A histidine sits at the heart of this site on YeeF, offering a binder both a ring to pack against and nitrogens for hydrogen bonds. Around it lie aromatic and aliphatic side chains, along with several lysines and arginines.

The target sequence: MTEGGGVIKGREYSQHAMERMAPNTPQVRAELSRRAEKTAEQLGYKQGTQKYYEFCKKYVDPRNIPPSVIEDAIASTKPVAGKIVGTFVHETADVKVIVNANGKIVTVIPK

The starting design, a three-helix minibinder: MSVNELAAIVAEAMRSGMSPSEIKRRIKDAVDEIMEELDEDEDDEEEFDILFYLTEEVFKYIQ

Predicted starting complex, target first:
């Protein structure tokens, strides 16, 4: 998974979407923990505090979602307006895919 | 504040050229508030993910 997001088959994915898609392996979790800690520190959270721990724990959540599952959800559904203005949701029994108006994948949430 | 309000603030800050230190302060305050409000409900996954997405976008922008 690429820091800063990436492009898969011509579709742009956010960094967080790619992190959620990543396999749940020790190697991936170690990298995501480093990213979470960097972000927490940039936000001003202090290592060893409850807020730092809770932020990192919530942030690191790789779920091993193949790009084909995401492309299938987009192709097979009509999008509905998301909770956040300017976002749209493609939902199947397997996954909820959230895109912006430009079609960039903002995040993916497995069911 | 809601995650919707944060998204609007971030978008405007990026367009207007808000200072890196001010954007950072605003995102930290918002994350603190939203993390407390959303607490730990599975129904809030969409909002948490948008919060993380916005945080990443802000730090890429002020990099």
């Amino acid at each position: 998974m690429t820091e800063g997001g990436g492009v898969i088959k011509g579709r742009e994915y956010s960094q967080h979407a790619m992190e959620r898609m990543a396999p749940n392996t020790p190697q991936v979790r170690a990298e995501l923990s480093r990213r979470a800690e960097k972000t927490a520190e940039q936000l001003g959270y202090k290592q060893g505090t409850q807020k730092y721990y809770e932020f990192c724990k919530k942030y690191v959540d790789p779920r091993n979602i193949p790009p084909s599952v995401i492309e299938d959800a987009i192709a097979s559904t009509k999008p509905v307006a998301g909770k956040i203005v300017g976002t749209f949701v493609h939902e199947t029994a397997d996954v909820k895919v959230i895109v912006n108006a430009n079609g960039k994948i903002v995040t993916v949430i497995p069911k | 504040m809601s995650v919707n309000e944060l998204a609007a603030i971030v978008a405007e800050a990026m367009r207007s050229g808000m200072s890196p230190s001010e954007i950072k302060r605003r995102i930290k305050d918002a994350v603190d508030e939203i993390m407390e409000e959303l607490d730990e409900d599975e129904d809030d996954e969409e909002e948490f993910d948008i919060l993380f997405y916005l945080t990443e976008e802000v730090f890429k922008y002020i990099q």

That histidine is the target's His16, and the binder's third helix runs across it. Every structure and binding effect here is computed rather than measured. Each variant mutates the best design so far and is compared with it, and only improvements carry forward.

Problem: Judge the A7Q and E56I variant: does binding drop?

Solution: No, predicted binding holds steady. In the binder's third helix, Ile56 keeps Glu56's packing against target Gln15, His16 and Tyr59, losing its hydrogen bonds but also a repulsion from target Glu19. In the first helix, Gln7 gains a hydrogen bond to the backbone of target Val85. Gains and losses may cancel.

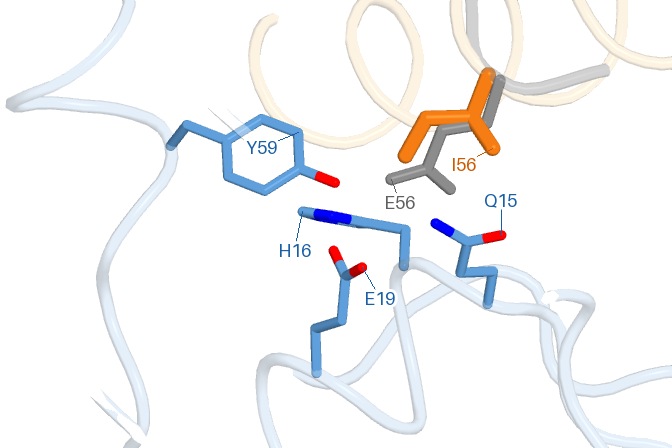
E56I, with the old side chain gray, the new one orange, and target Gln15, His16, Glu19 and Tyr59 blue. In every panel, a dashed line is a polar contact in that particular model; some don't hold up in repeat predictions, and the text doesn't count them.

Problem: If built, would a variant with N4D, E46I and F59L beat the starting design?

Solution: Probably not; they are predicted to be even. Binder position 4 loses its hydrogen bonds to the target backbone, position 46 loses its salt bridge with target Lys96, and position 59 retains only target Gln42. These losses leave the tie unexplained.

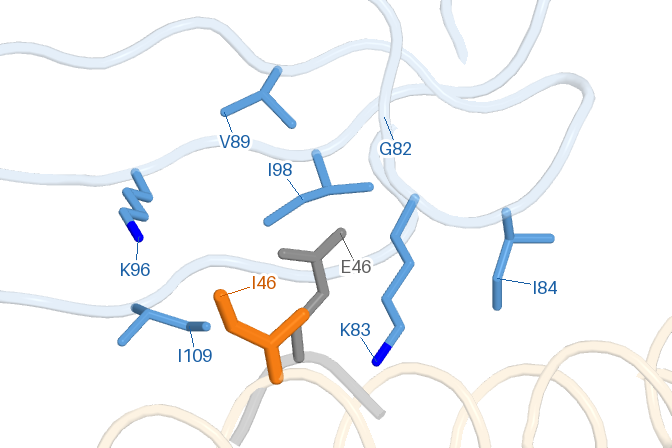
E46I beside target Lys83, Lys96, Ile98 and Ile109.

Problem: Does the E56P variant bind better or worse?

Solution: Worse; predicted binding drops. Of binder Glu56's contacts, proline keeps only the packing against target Gln15. Isoleucine also gives up the hydrogen bonds, so reduced packing or proline's strain on a helix is the likelier cause.

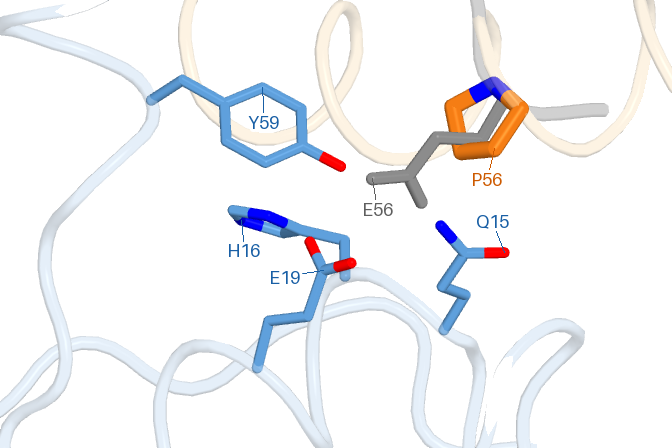
E56P beside target Gln15, His16 and Tyr59.

Problem: Does F59N improve binding, or is it a liability?

Solution: Neither; it is predicted to be neutral. Late in the third helix, binder Phe59 rests against target Thr39, Gln42 and Leu43, whereas asparagine hydrogen bonds to Gln42. The ring appears dispensable.

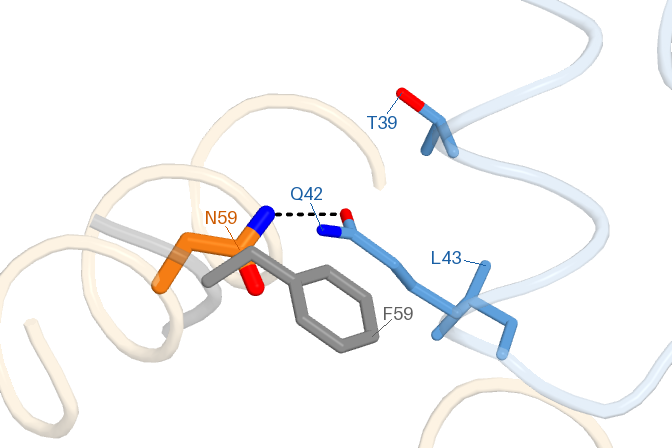
F59N beside target Thr39, Gln42 and Leu43.

Problem: Does I27K push affinity up or down?

Solution: Far down, by prediction. Ile27, in the binder's second helix, only grazes target Leu43, and the variant yields no reliable model of the complex. A charge here may disturb the binder's own hydrophobic core.

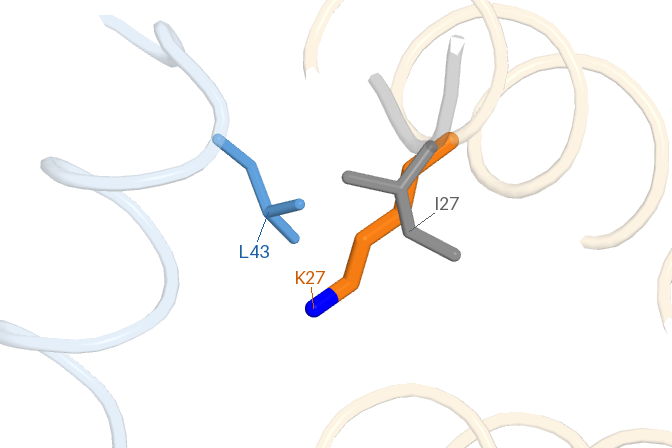
I27K beside target Leu43.

Problem: Consider F48Y: does binding drop?

Solution: No, predicted binding climbs, making this the best design so far. Either ring in the third helix lies against target Lys58, and binder Met35 now meets target Phe55. Tyrosine's hydroxyl may suit the polar surroundings, though no new hydrogen bond appears.

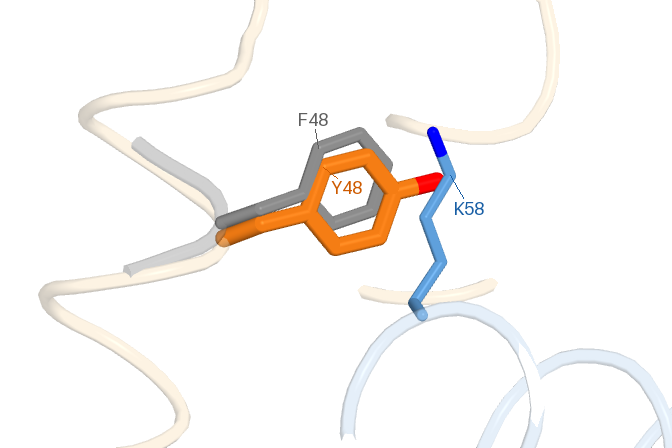
F48Y beside target Lys58.

Problem: Would adding K28Y and D43T beat the F48Y design?

Solution: Probably not; the variant is predicted to fall short. Binder Tyr28 extends lysine's contact with target Leu43 to Gly44 and Tyr45, while the binder's loop residue Thr43 loses a faint touch on target Lys83. That lysine also switches salt bridge partners, from binder Glu47 to Asp44. Neither mutation can be blamed alone.

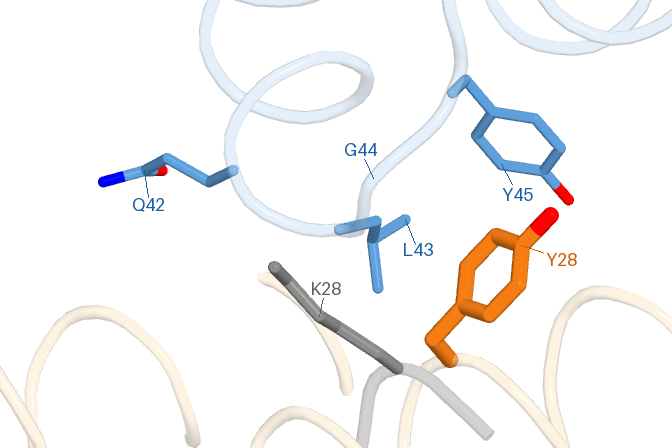
K28Y beside target Leu43, Gly44 and Tyr45.

Problem: Does the Y53D variant bind the target better or worse?

Solution: Far worse, by prediction. In the third helix, binder Tyr53 covers target Ser14 and Val106. Aspartate keeps the Val106 contact and pairs with target Lys104, but a salt bridge seems a poor substitute for a broad ring.

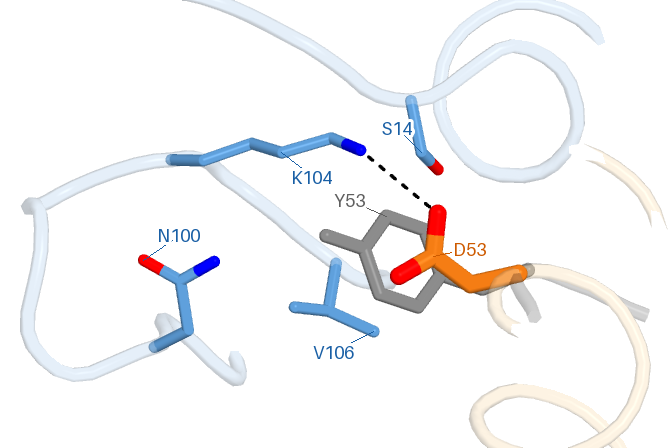
Y53D beside target Ser14, Lys104 and Val106.

Problem: Is D49H an improvement or a liability?

Solution: A predicted liability. Binder Asp49 hydrogen bonds to target His16 and Thr107 and forms a salt bridge with target Arg20. Histidine touches all three but lacks the negative charge, and its rigid ring may fit awkwardly among them.

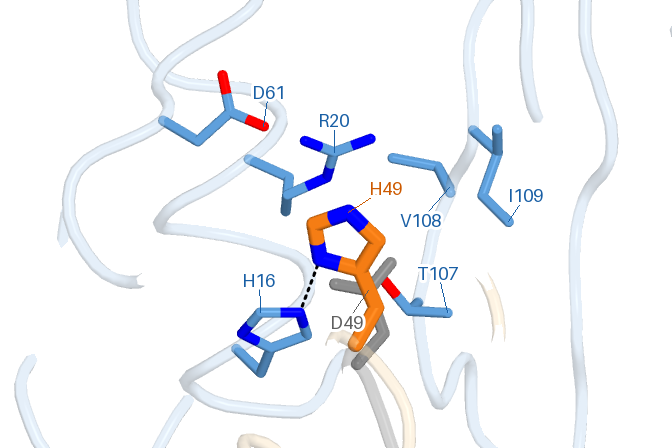
D49H beside target His16, Arg20 and Thr107.

Problem: Which way does D39F move affinity?

Solution: Computed affinity goes down. In the second helix, binder Asp39 sits near the like charge of target Glu54, and phenylalanine replaces that repulsion with packing. This does not explain the drop, though a greasy ring may be ill suited to a charged surface.

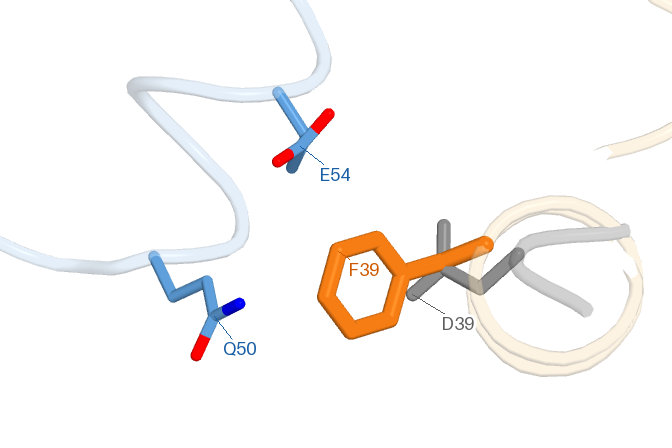
D39F beside target Gln50 and Glu54.

Problem: Judge D32A with F52D: does binding drop?

Solution: Yes, predicted binding drops steeply. Binder Phe52 nestles among target His16, Phe55, Lys58 and Tyr59, while aspartate reaches only His16. Binder position 32 also loses its salt bridge with target Lys51. Vacating an aromatic pocket is probably costly, but either mutation could contribute.

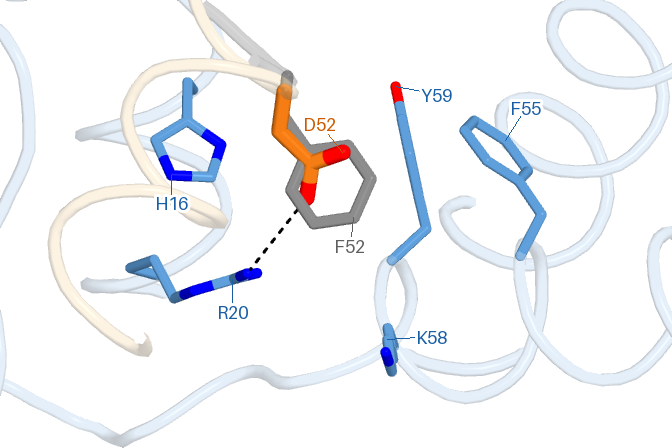
F52D beside target His16, Phe55, Lys58 and Tyr59.

Problem: Would F52N with K60V outdo the best design so far?

Solution: Probably not; it is predicted to fall far short. Binder Asn52 likewise touches only target His16, and binder Val60 loses lysine's hydrogen bond to the backbone of target Gly4. The effects cannot be separated, but an uncharged polar side chain seems no better at filling the pocket.

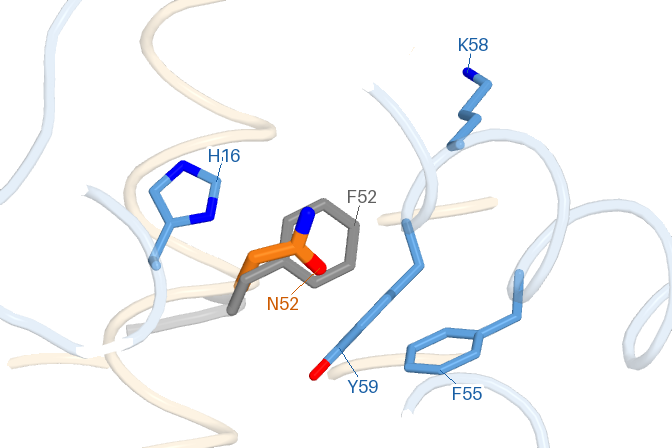
F52N beside target His16, Phe55, Lys58 and Tyr59.

Problem: Does the E47D and T55I variant bind better or worse?

Solution: Better; predicted binding improves, and both mutations carry forward. In the binder's third helix, Asp47 preserves the salt bridge with target Lys83, while Ile55 keeps threonine's contact with target Leu43 and adds target Phe55. Fuller hydrophobic packing is a plausible reason, though neither mutation is tested alone.

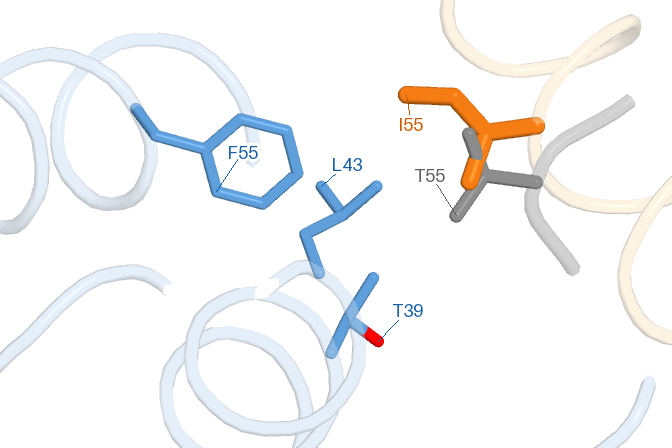
T55I beside target Thr39, Leu43 and Phe55.

Problem: Do N4E and E56W together help binding, or are they a liability?

Solution: They are a predicted liability. Binder Glu4 loses asparagine's hydrogen bond to the backbone of target Lys83. Binder Trp56 still bonds to target Tyr59, but no longer to the backbone of target Gln15 and His16. Earlier variants tolerate similar losses, so tryptophan's bulk may matter.

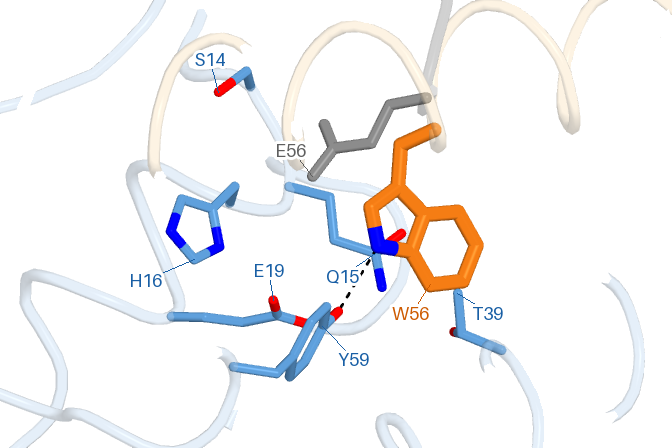
E56W beside target Gln15, His16 and Tyr59.

Problem: Do K24I, D44P and D49Q push affinity up or down?

Solution: Up, by prediction, and all three carry forward. Binder Ile24 trades a hydrogen bond to the backbone of target Gln42 for hydrophobic contact with target Leu43. Binder position 44 makes no lasting contact before or after, but proline may suit the start of the third helix.

Binder Gln49 replaces the salt bridge to target Arg20 with hydrogen bonds to that arginine and target His16. Histidine makes similar contacts here yet fares worse, so either glutamine's flexibility helps or the other mutations supply the gain.

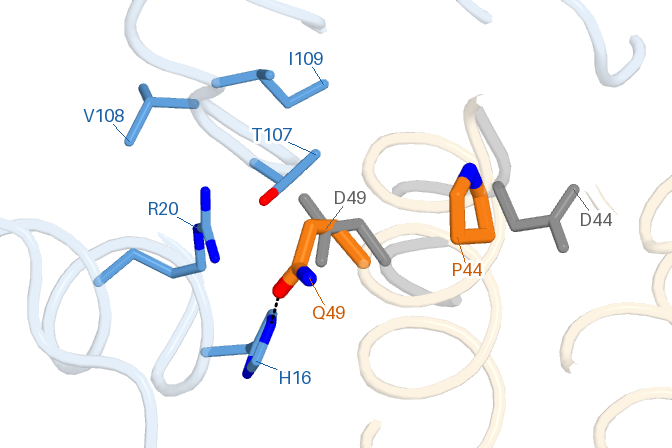
D49Q and D44P, with target His16, Arg20 and Thr107.

Problem: Take E45K: does binding drop?

Solution: Yes, predicted binding drops. Early in the third helix, binder Glu45 forms salt bridges with target Arg20 and Arg63. Lysine forfeits both, and its hydrogen bond to the backbone of target Pro110 apparently cannot compensate.

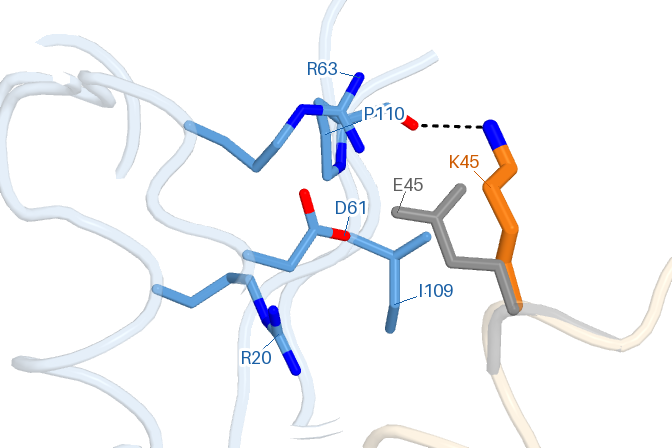
E45K beside target Arg20, Arg63 and Pro110.

Problem: If built, would F52L beat the best design so far?

Solution: Probably not; it is predicted to fall far short. Binder Leu52 retains target His16, Phe55 and Tyr59 but loses Lys58. Hydrophobicity alone seems insufficient in a pocket where a flat ring can meet other rings.

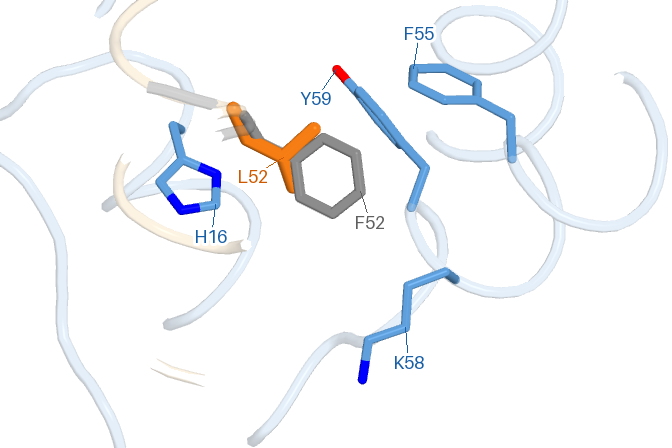
F52L beside target His16, Phe55, Lys58 and Tyr59.

Problem: Does the Y48Q variant bind the target better or worse than the best design so far?

Solution: Neither; predicted binding is about the same, so tyrosine stays. Binder Gln48 still lies against target Lys58 and adds a hydrogen bond to its backbone. Since tyrosine beats phenylalanine, a polar tip may count for more here than a ring.

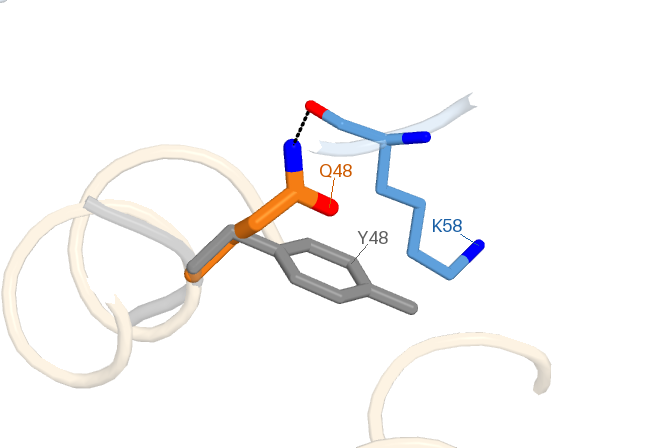
Y48Q beside target Lys58.

Problem: Does F52G improve binding, or is it a liability?

Solution: It is a predicted liability. Glycine empties the pocket that binder Phe52 fills, merely brushing target His16 and Tyr59. The contacts do not explain why this costs less than leucine does.

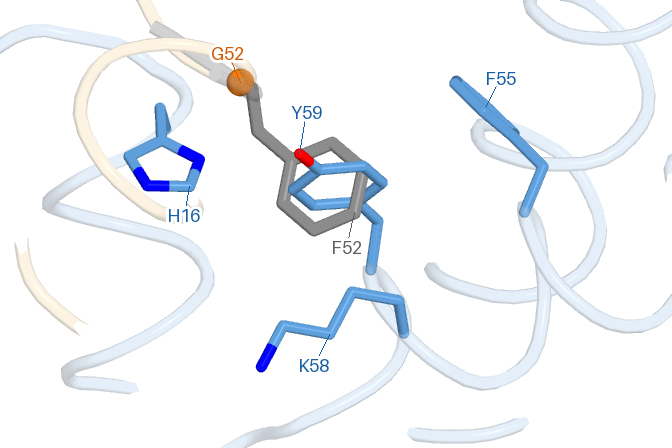
F52G beside target His16, Phe55, Lys58 and Tyr59.

The best design overall carries K24I, D44P, E47D, F48Y, D49Q and T55I. It is predicted to bind far better than the start, with a confidently modelled interface.

Its sequence: MSVNELAAIVAEAMRSGMSPSEIIRRIKDAVDEIMEELDEDEDPEEDYQILFYLIEEVFKYIQ

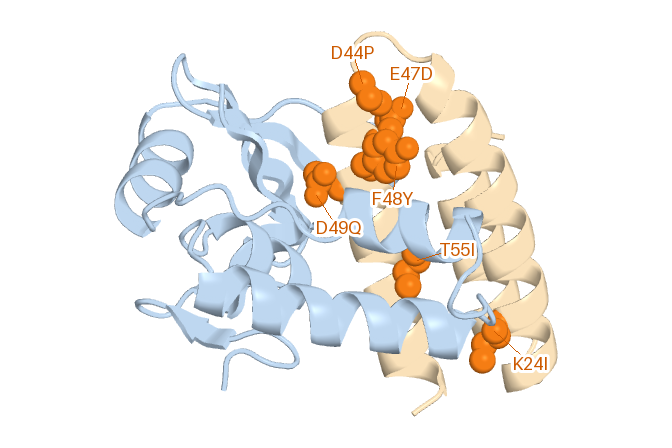
The final complex, with the target pale blue, the binder pale orange, and side chains that differ from the start as orange spheres.

So what does YeeF want from a binder? The predictions favor a third helix anchored by two aromatics: Phe52 among target His16, Phe55, Lys58 and Tyr59, and Tyr53 over target Ser14 and Val106. They also favor an acid at binder position 45, facing target Arg20 and Arg63, and a polar-tipped side chain at 48, along target Lys58.

With less certainty, because the mutations arrive in groups, they favor isoleucines at binder positions 24 and 55 around target Leu43, proline at 44, an acid at 47 for target Lys83, and glutamine at 49 beside target His16. Binder position 59 is forgiving.

On the binder, the predictions argue against replacing the rings at 52 and 53, and against lysine at 27 or 45, phenylalanine at 39, histidine at 49, and proline or possibly tryptophan at 56.